Biochemist: This site mixes greasy side chains and tyrosine rings with charges and backbone groups, so a binder has to cover nonpolar surface without stranding polar atoms. The target is a DUF7000 domain-containing protein from Flavobacteriaceae, and the design is a 69-residue minibinder.

Target: MKELQQHIAEYNKQMKLGSIPKTYQKLMKYLMGLRAYFIRQYANEFVIGSFYQGYMDISYFPITPKVLKAQQLKIGLIFNHEKMQFENWLVGQNKQVQKEYWLLCKEQQWDQYPLSSTAQNSIIKHPIIKNPDFEQLDILTKTIEKETLQFITAITNTFPNR

Starting binder: MVTFSDFSLREQAILGVAAIELGLSPSEAALVSDPQEQKEAREAMGRAIIAKFPDHPEVKRLARMFMAI

Here is the predicted structure of the unmutated complex.
Amino acid sequence: MKELQQHIAEYNKQMKLGSIPKTYQKLMKYLMGLRAYFIRQYANEFVIGSFYQGYMDISYFPITPKVLKAQQLKIGLIFNHEKMQFENWLVGQNKQVQKEYWLLCKEQQWDQYPLSSTAQNSIIKHPIIKNPDFEQLDILTKTIEKETLQFITAITNTFPNR
Amino acid sequence: MVTFSDFSLREQAILGVAAIELGLSPSEAALVSDPQEQKEAREAMGRAIIAKFPDHPEVKRLARMFMAI
């Protein structure tokens, strides 16, 4: 209770200083531009969904190869605000499908990536860039692209079928 | 109809701080495409936030808005 009021007061202090709101706006602009980049490069291959800004927990957009969408799977390109890192997530279209695949991977000892500890929110949460350099946006975008394509390829080639 | 664009950046951050205090992530529920599951998750999370922070009118208002998305 008191900790929440203290945290809100600190947040208000930082908002008045100005650097955090400016940084957040630039970050959101970058993420939306990243989505636009993937649309330009991959619209024929991937289903790319709407940008979800979030609540300073994660921001993301779906980027799902058509073959995985047909299996009721989705891939998300995520920015994790708490860890300040980019991640690729594998999730089901709904929680039933997600749990079925999570259990199937566990039963078959699929080991290309560590599974999430439970099936509740994802099948896989894979960090791709742990310390992004926002001063080198072209390099950052190319690295995100490379790592995301590697994740997509690994899932598409090895993931169990229901 | 309430949408994510109805929240200012400050309001989004306050909701996020409140959810993190409970060990929750409002955004993770939206990763799953099923609209009924998304709605149920938002309602459950909003109720938990309201119950945890009864003396915070702004937090409660934002939690109710989040439930209404």

Structural biologist: Every structure and every shift in binding here comes from a computer prediction, not a measurement.

Biochemist: Each step changes the binder, working from the best design so far. What would you expect R10A to do to binding?

Structural biologist: Probably weaken it, so R10 stays. Alanine strips a long, charged side chain from the binder's first helix, but neither version is placed reliably enough to identify a lost contact.

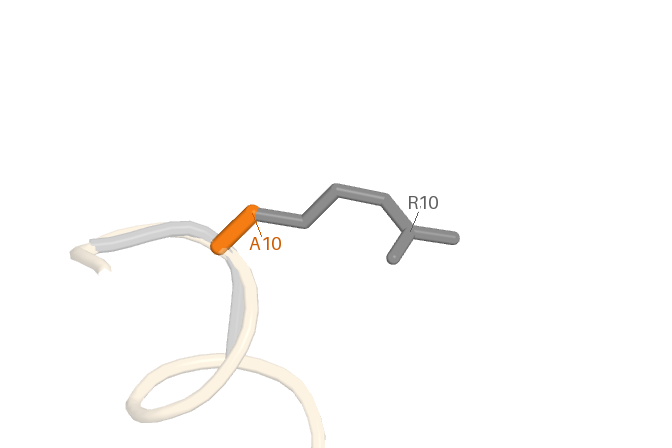
R10A, with the old binder overlaid on the new pose, the old side chain gray and the new one orange; target residues, blue in close-ups, are too distant to appear. In every panel, a dashed line is a polar contact in that particular model; some don't hold up in repeat predictions, and the text doesn't count them.

Biochemist: True or false: V32N+E37D+H56L binds less tightly than the start.

Structural biologist: False; predicted binding is roughly equal, and the start is kept. Two loop residues change polarity and an acid in the second helix shortens, with the binder's placement still uncertain.

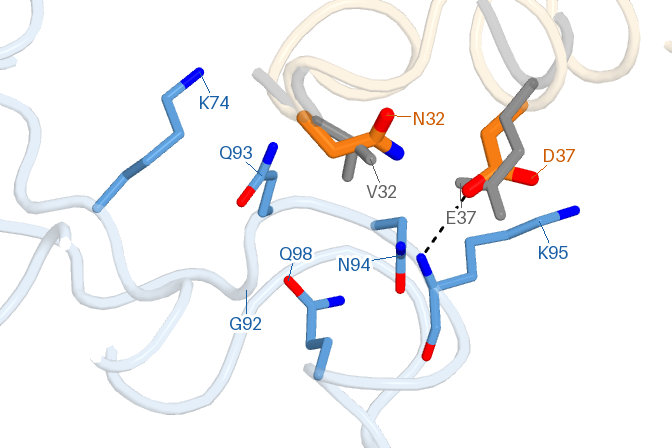
V32N and E37D, with target K74, Q93, N94 and K95.

Biochemist: Does V32H hold on to the target more tightly?

Structural biologist: Seemingly not; its modelled grip stays similar. The histidine hydrogen-bonds to the backbone of target G92 and rests against N94, K95 and Q98. Plausible contacts alone don't make an improvement, and the change is dropped.

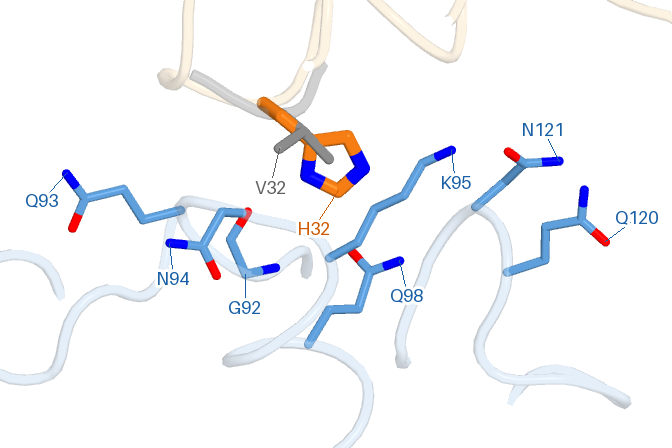
V32H, with target G92, N94, K95 and Q98.

Biochemist: What do you expect from F4A+L15K+E28I?

Structural biologist: Probably weaker binding, so we stay with the start. The binder loses a ring, gains a charge on its first helix and gives up a loop acid. Without a dependable pose or separate variants, I can't assign the blame.

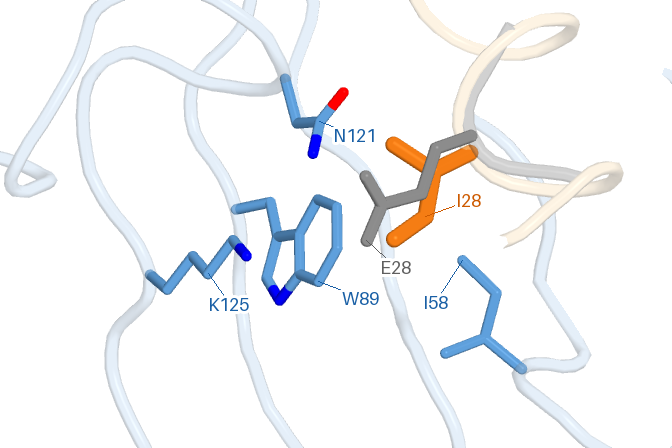
E28I, with target I58, W89, N121 and K125.

Biochemist: True or false: A18M binds less tightly than the start.

Structural biologist: True, by prediction, and A18 remains. Methionine may be too bulky for this spot on the first helix, though that is a guess while both poses are uncertain.

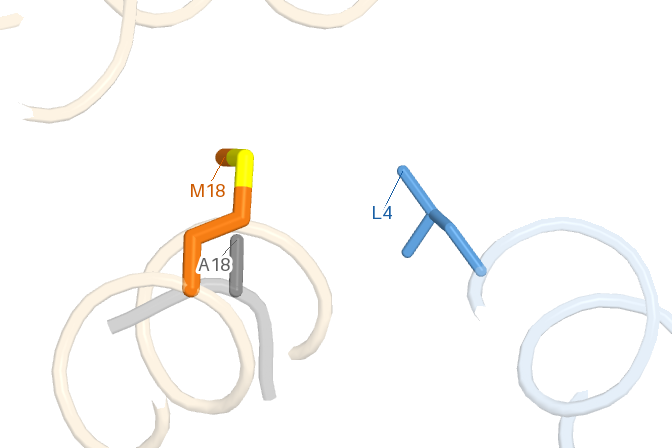
A18M, with target L4.

Biochemist: Does R10A+F53Y+H56N hold on more tightly?

Structural biologist: Seemingly not; its computed grip loosens, and it is set aside. There are no trustworthy contacts to read. R10A is already unfavorable alone, so this says little about the two loop changes.

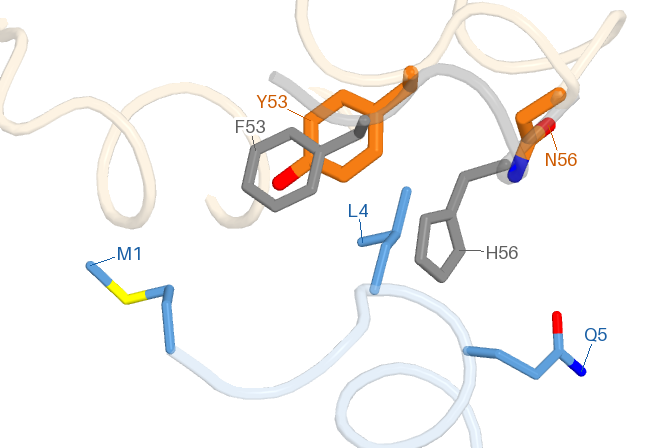
F53Y and H56N, with target M1, L4 and Q5.

Biochemist: What should Q12R do to binding, if anything?

Structural biologist: Probably strengthen it, making this the best design so far. Where the start has no settled placement, R12 now reaches from the first helix to hydrogen-bond with target Q53 and lie against Y55. Arginine plausibly suits this loop because its flat, charged tip can both donate hydrogen bonds and contact an aromatic ring.

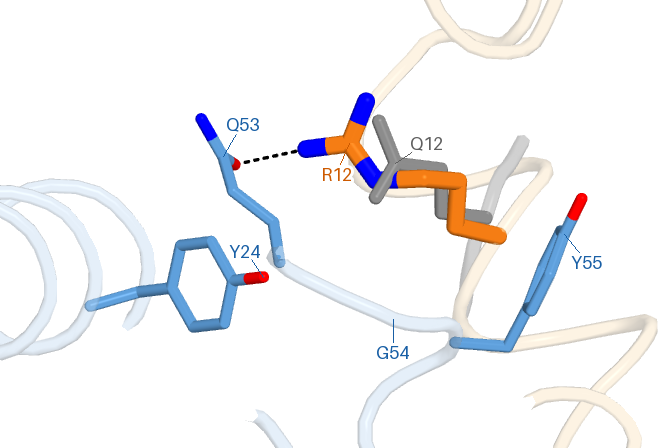
Q12R, with target Y24, Q53, G54 and Y55.

Biochemist: True or false: adding V17L makes that design bind less tightly.

Structural biologist: False; it is predicted to bind far more tightly, and V17L is carried forward with Q12R. Valine on the first helix only grazes target L4 and H7, whereas leucine settles against I8. The extra carbon probably gives it the reach to meet the nonpolar face of that target helix.

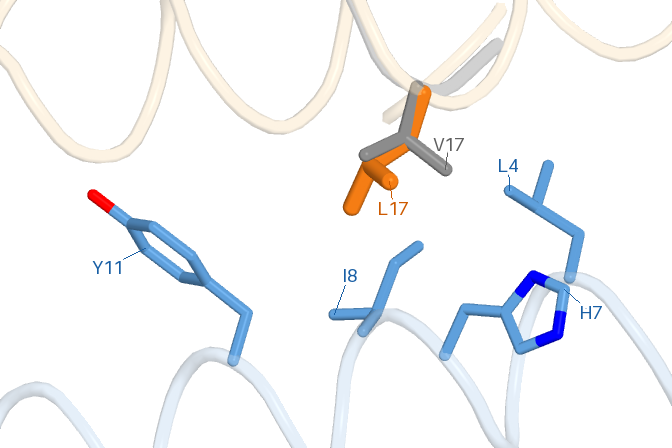
V17L, with target L4, H7, I8 and Y11.

Biochemist: Does D34T tighten the hold?

Structural biologist: Seemingly not; the modelled grip loosens greatly, so D34 stays. This loop residue makes a backbone-to-backbone hydrogen bond with target Q93, while threonine merely brushes Q93 and N94. Binder S27 also loses its bonds to the target backbone. A branched side chain may favor a different loop shape, with effects that spread.

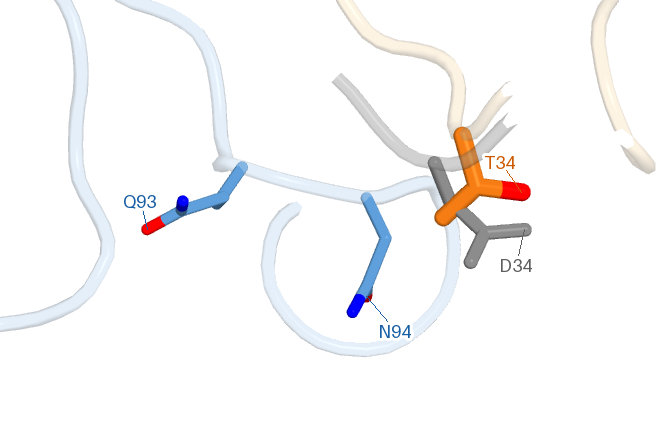
D34T, with target Q93 and N94.

Biochemist: What would you expect of E28D?

Structural biologist: Probably much weaker binding, so we keep E28. From its loop, glutamate lies against target W89, hydrogen-bonds to N121 and forms a salt bridge with K125. Aspartate retains only N121 as a partner. The charge is the same, but the shorter side chain apparently can't deliver it to the lysine.

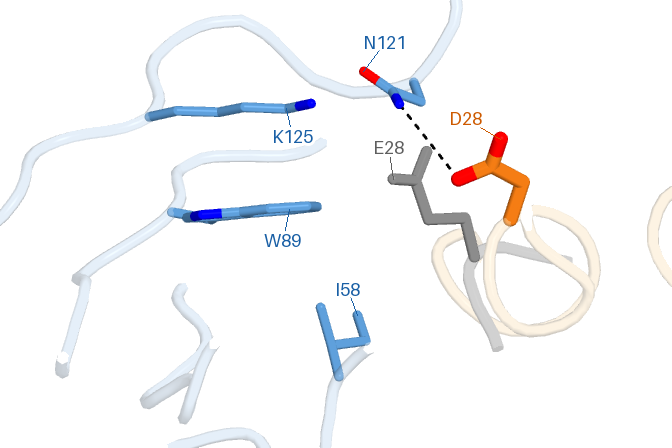
E28D, with target I58, W89, N121 and K125.

Biochemist: True or false: F66V binds less tightly than the best design so far.

Structural biologist: True, far less tightly in the prediction, and it is discarded. F66, on the third helix, sits against target Y55, which valine scarcely reaches. Binder F7 and R12 lose their packing with Y55 too, despite new contacts at binder L9. The large ring may help organize a cluster around that tyrosine.

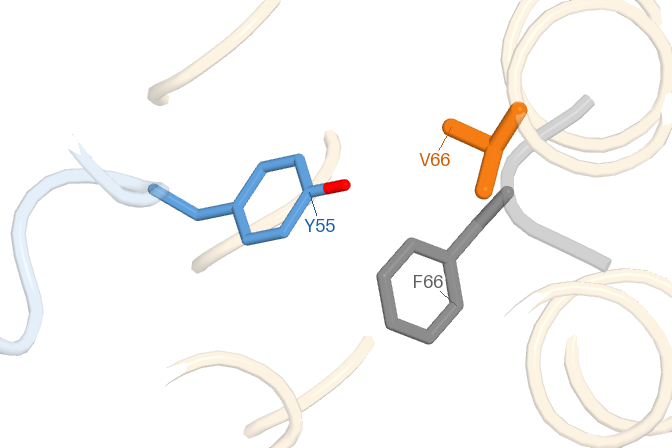
F66V, with target Y55.

Biochemist: Does F4E+V32G+Q38Y hold on more tightly?

Structural biologist: Seemingly yes; predicted binding improves, and all three are carried forward. Binder F4 lies along target Q53, G54 and Y55, whereas E4 contacts Y52 and hydrogen-bonds to the G54 backbone. On the binder's second helix, Q38 has no steady partner, but Y38 both packs and hydrogen-bonds with target Y52. Binder G32 trades valine's contact with target N94 for glancing ones. Engaging Y52 may explain the gain, but no single change can take the credit.

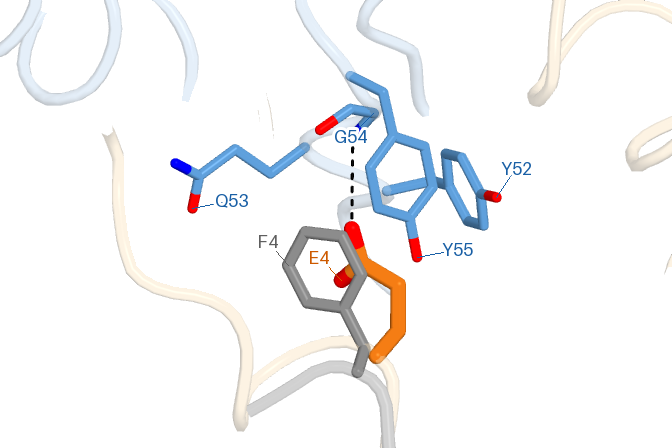
F4E, with target Y52, Q53, G54 and Y55.

Biochemist: What would Y38F then do to binding?

Structural biologist: Probably nothing, so Y38 stays. Phenylalanine loses the hydrogen bond to target Y52 but still leans on it, suggesting that the hydroxyl is dispensable.

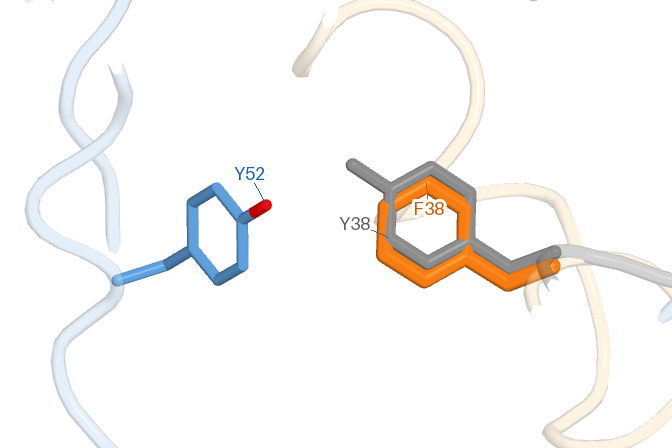
Y38F, with target Y52.

Biochemist: True or false: G32S weakens binding.

Structural biologist: True, as computed, and G32 is retained. Both residues only skim the target near N94. Elsewhere, binder S27 gains hydrogen bonds, while binder R10 loses its bond to target Y11, and binder A30 and L31 lose packing with target Y60 and P62. The loop may be shifting, but the local contacts don't explain the result, and histidine is tolerated here in the starting design.

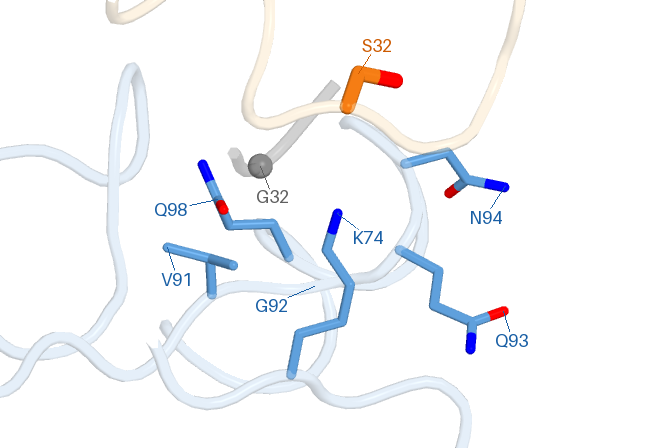
G32S, with target K74, V91, Q93 and N94.

Biochemist: Does G16M grip more tightly?

Structural biologist: Seemingly not; the predicted hold is similar, and glycine stays. Methionine extends from the first helix onto target Y55 and M56, where glycine hardly meets Y55. Perhaps the cost of ordering a flexible side chain offsets the added packing.

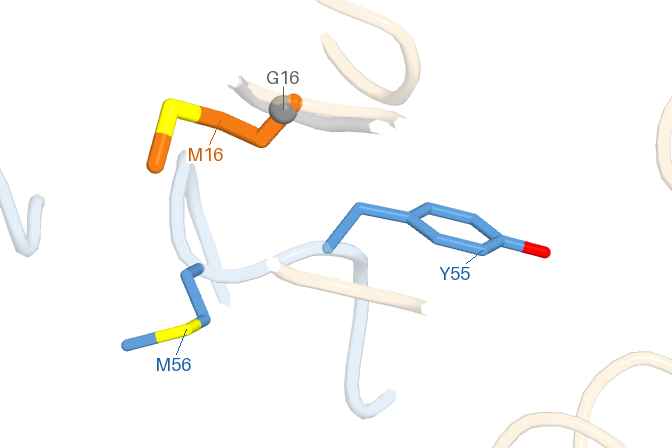
G16M, with target Y55 and M56.

Biochemist: What is your expectation for F7L+S27Q+D34E?

Structural biologist: Probably weaker binding, so none of these loop changes is kept. Binder L7 still meets target Y55, and binder E34 adds a hydrogen bond to target Q93. Binder Q27 keeps its backbone bond to target D57 but lacks serine's side-chain bond, and binder E4 moves from target Y52 and G54 to Y55. Those losses could matter, but the changes aren't separated.

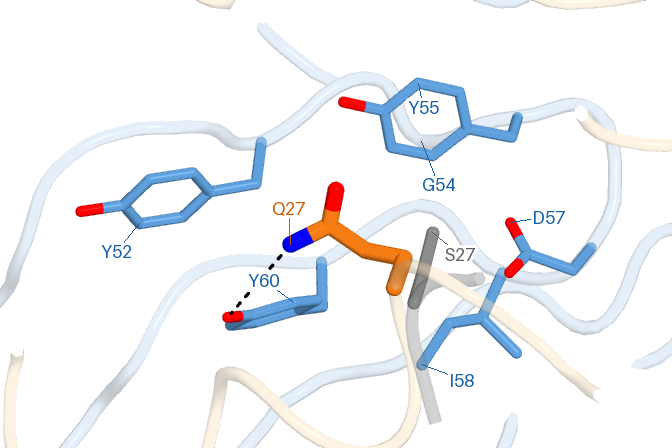
S27Q, with target Y52, G54, D57, I58 and Y60.

Biochemist: True or false: A18I+V59P+F66M binds less tightly than the best design so far.

Structural biologist: True, and the predicted loss is large, so it is dropped. Binder I18 gains packing with target L4, but on the third helix P59 gives up valine's faint contact with target L4 and I8, and M66 loses target Y55. Proline can disrupt a helix, and A18M and F66V each fare worse alone, so any of the three could contribute.

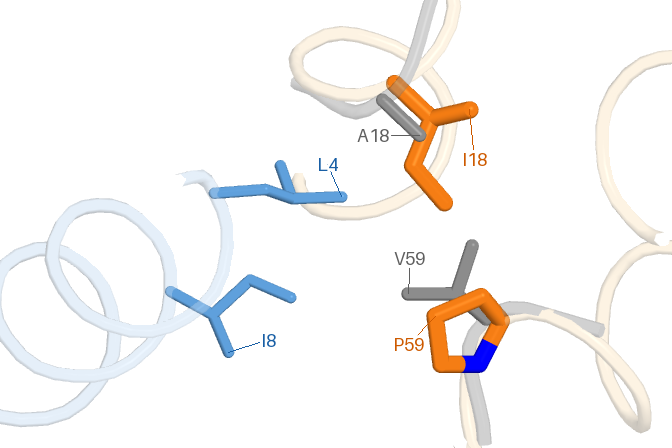
A18I and V59P, with target L4 and I8.

Biochemist: Does L9I hold on more tightly?

Structural biologist: Seemingly not; its computed grip is about the same, so L9 stays. On the first helix, leucine contacts target M15, P21, Y24 and M56, and its backbone hydrogen-bonds to Y11. Isoleucine keeps only Y24, so the contacts don't explain the tolerance.

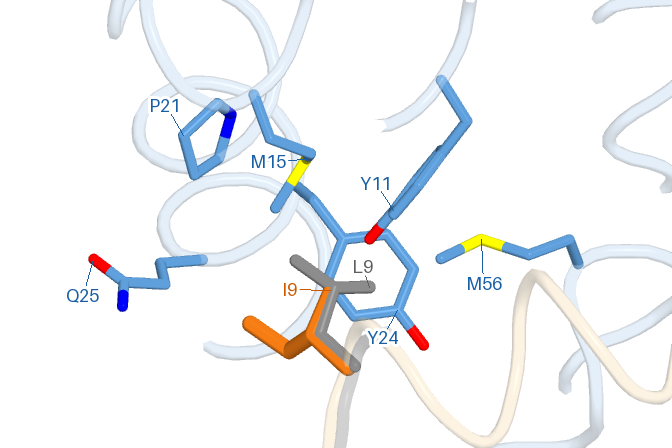
L9I, with target Y11, M15, P21, Y24 and M56.

Biochemist: Which design ranks best overall?

Structural biologist: The one carrying F4E+Q12R+V17L+V32G+Q38Y. It has a confidently modelled interface and is predicted to bind far better than the start.

Its sequence is: MVTESDFSLRERAILGLAAIELGLSPSEAALGSDPQEYKEAREAMGRAIIAKFPDHPEVKRLARMFMAI

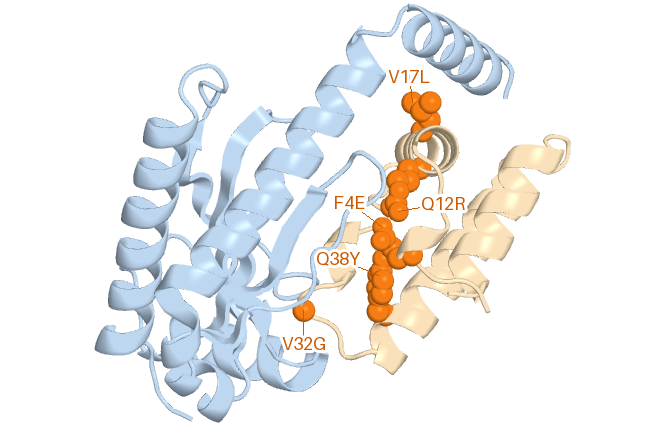
The whole final complex, with the target pale blue, the binder pale orange and the side chains that differ from the start as orange spheres.

Biochemist: So what does this target want from a binder?

Structural biologist: The predictions favor surrounding its loop tyrosines. Target Y55 is met by binder F7, R12, L15, P26 and F66, with the clearest support for arginine at 12 and a large ring at 66. Target Y52 is met by binder E4 and a ring at 38, either tyrosine or phenylalanine. Against the target helix bearing H7 and I8, binder position 17 does best with leucine's nonpolar reach, while binder R10 lies on target Y11 and hydrogen-bonds to N12.

In the binder's central loop, they favor glutamate at 28, long enough to reach target W89 and K125, along with aspartate at 34 and glycine over serine at 32. Binder S27 and L31 fasten this loop with hydrogen bonds to target D57, Y60 and K74, though neither is varied alone.

They argue against shortening binder side chains at 10, 17, 28 or 66, putting threonine at 34 or adding bulk at 18. Extra contact, as with methionine at 16, need not improve predicted binding; what seems to count is a side chain of suitable length and shape for its partner.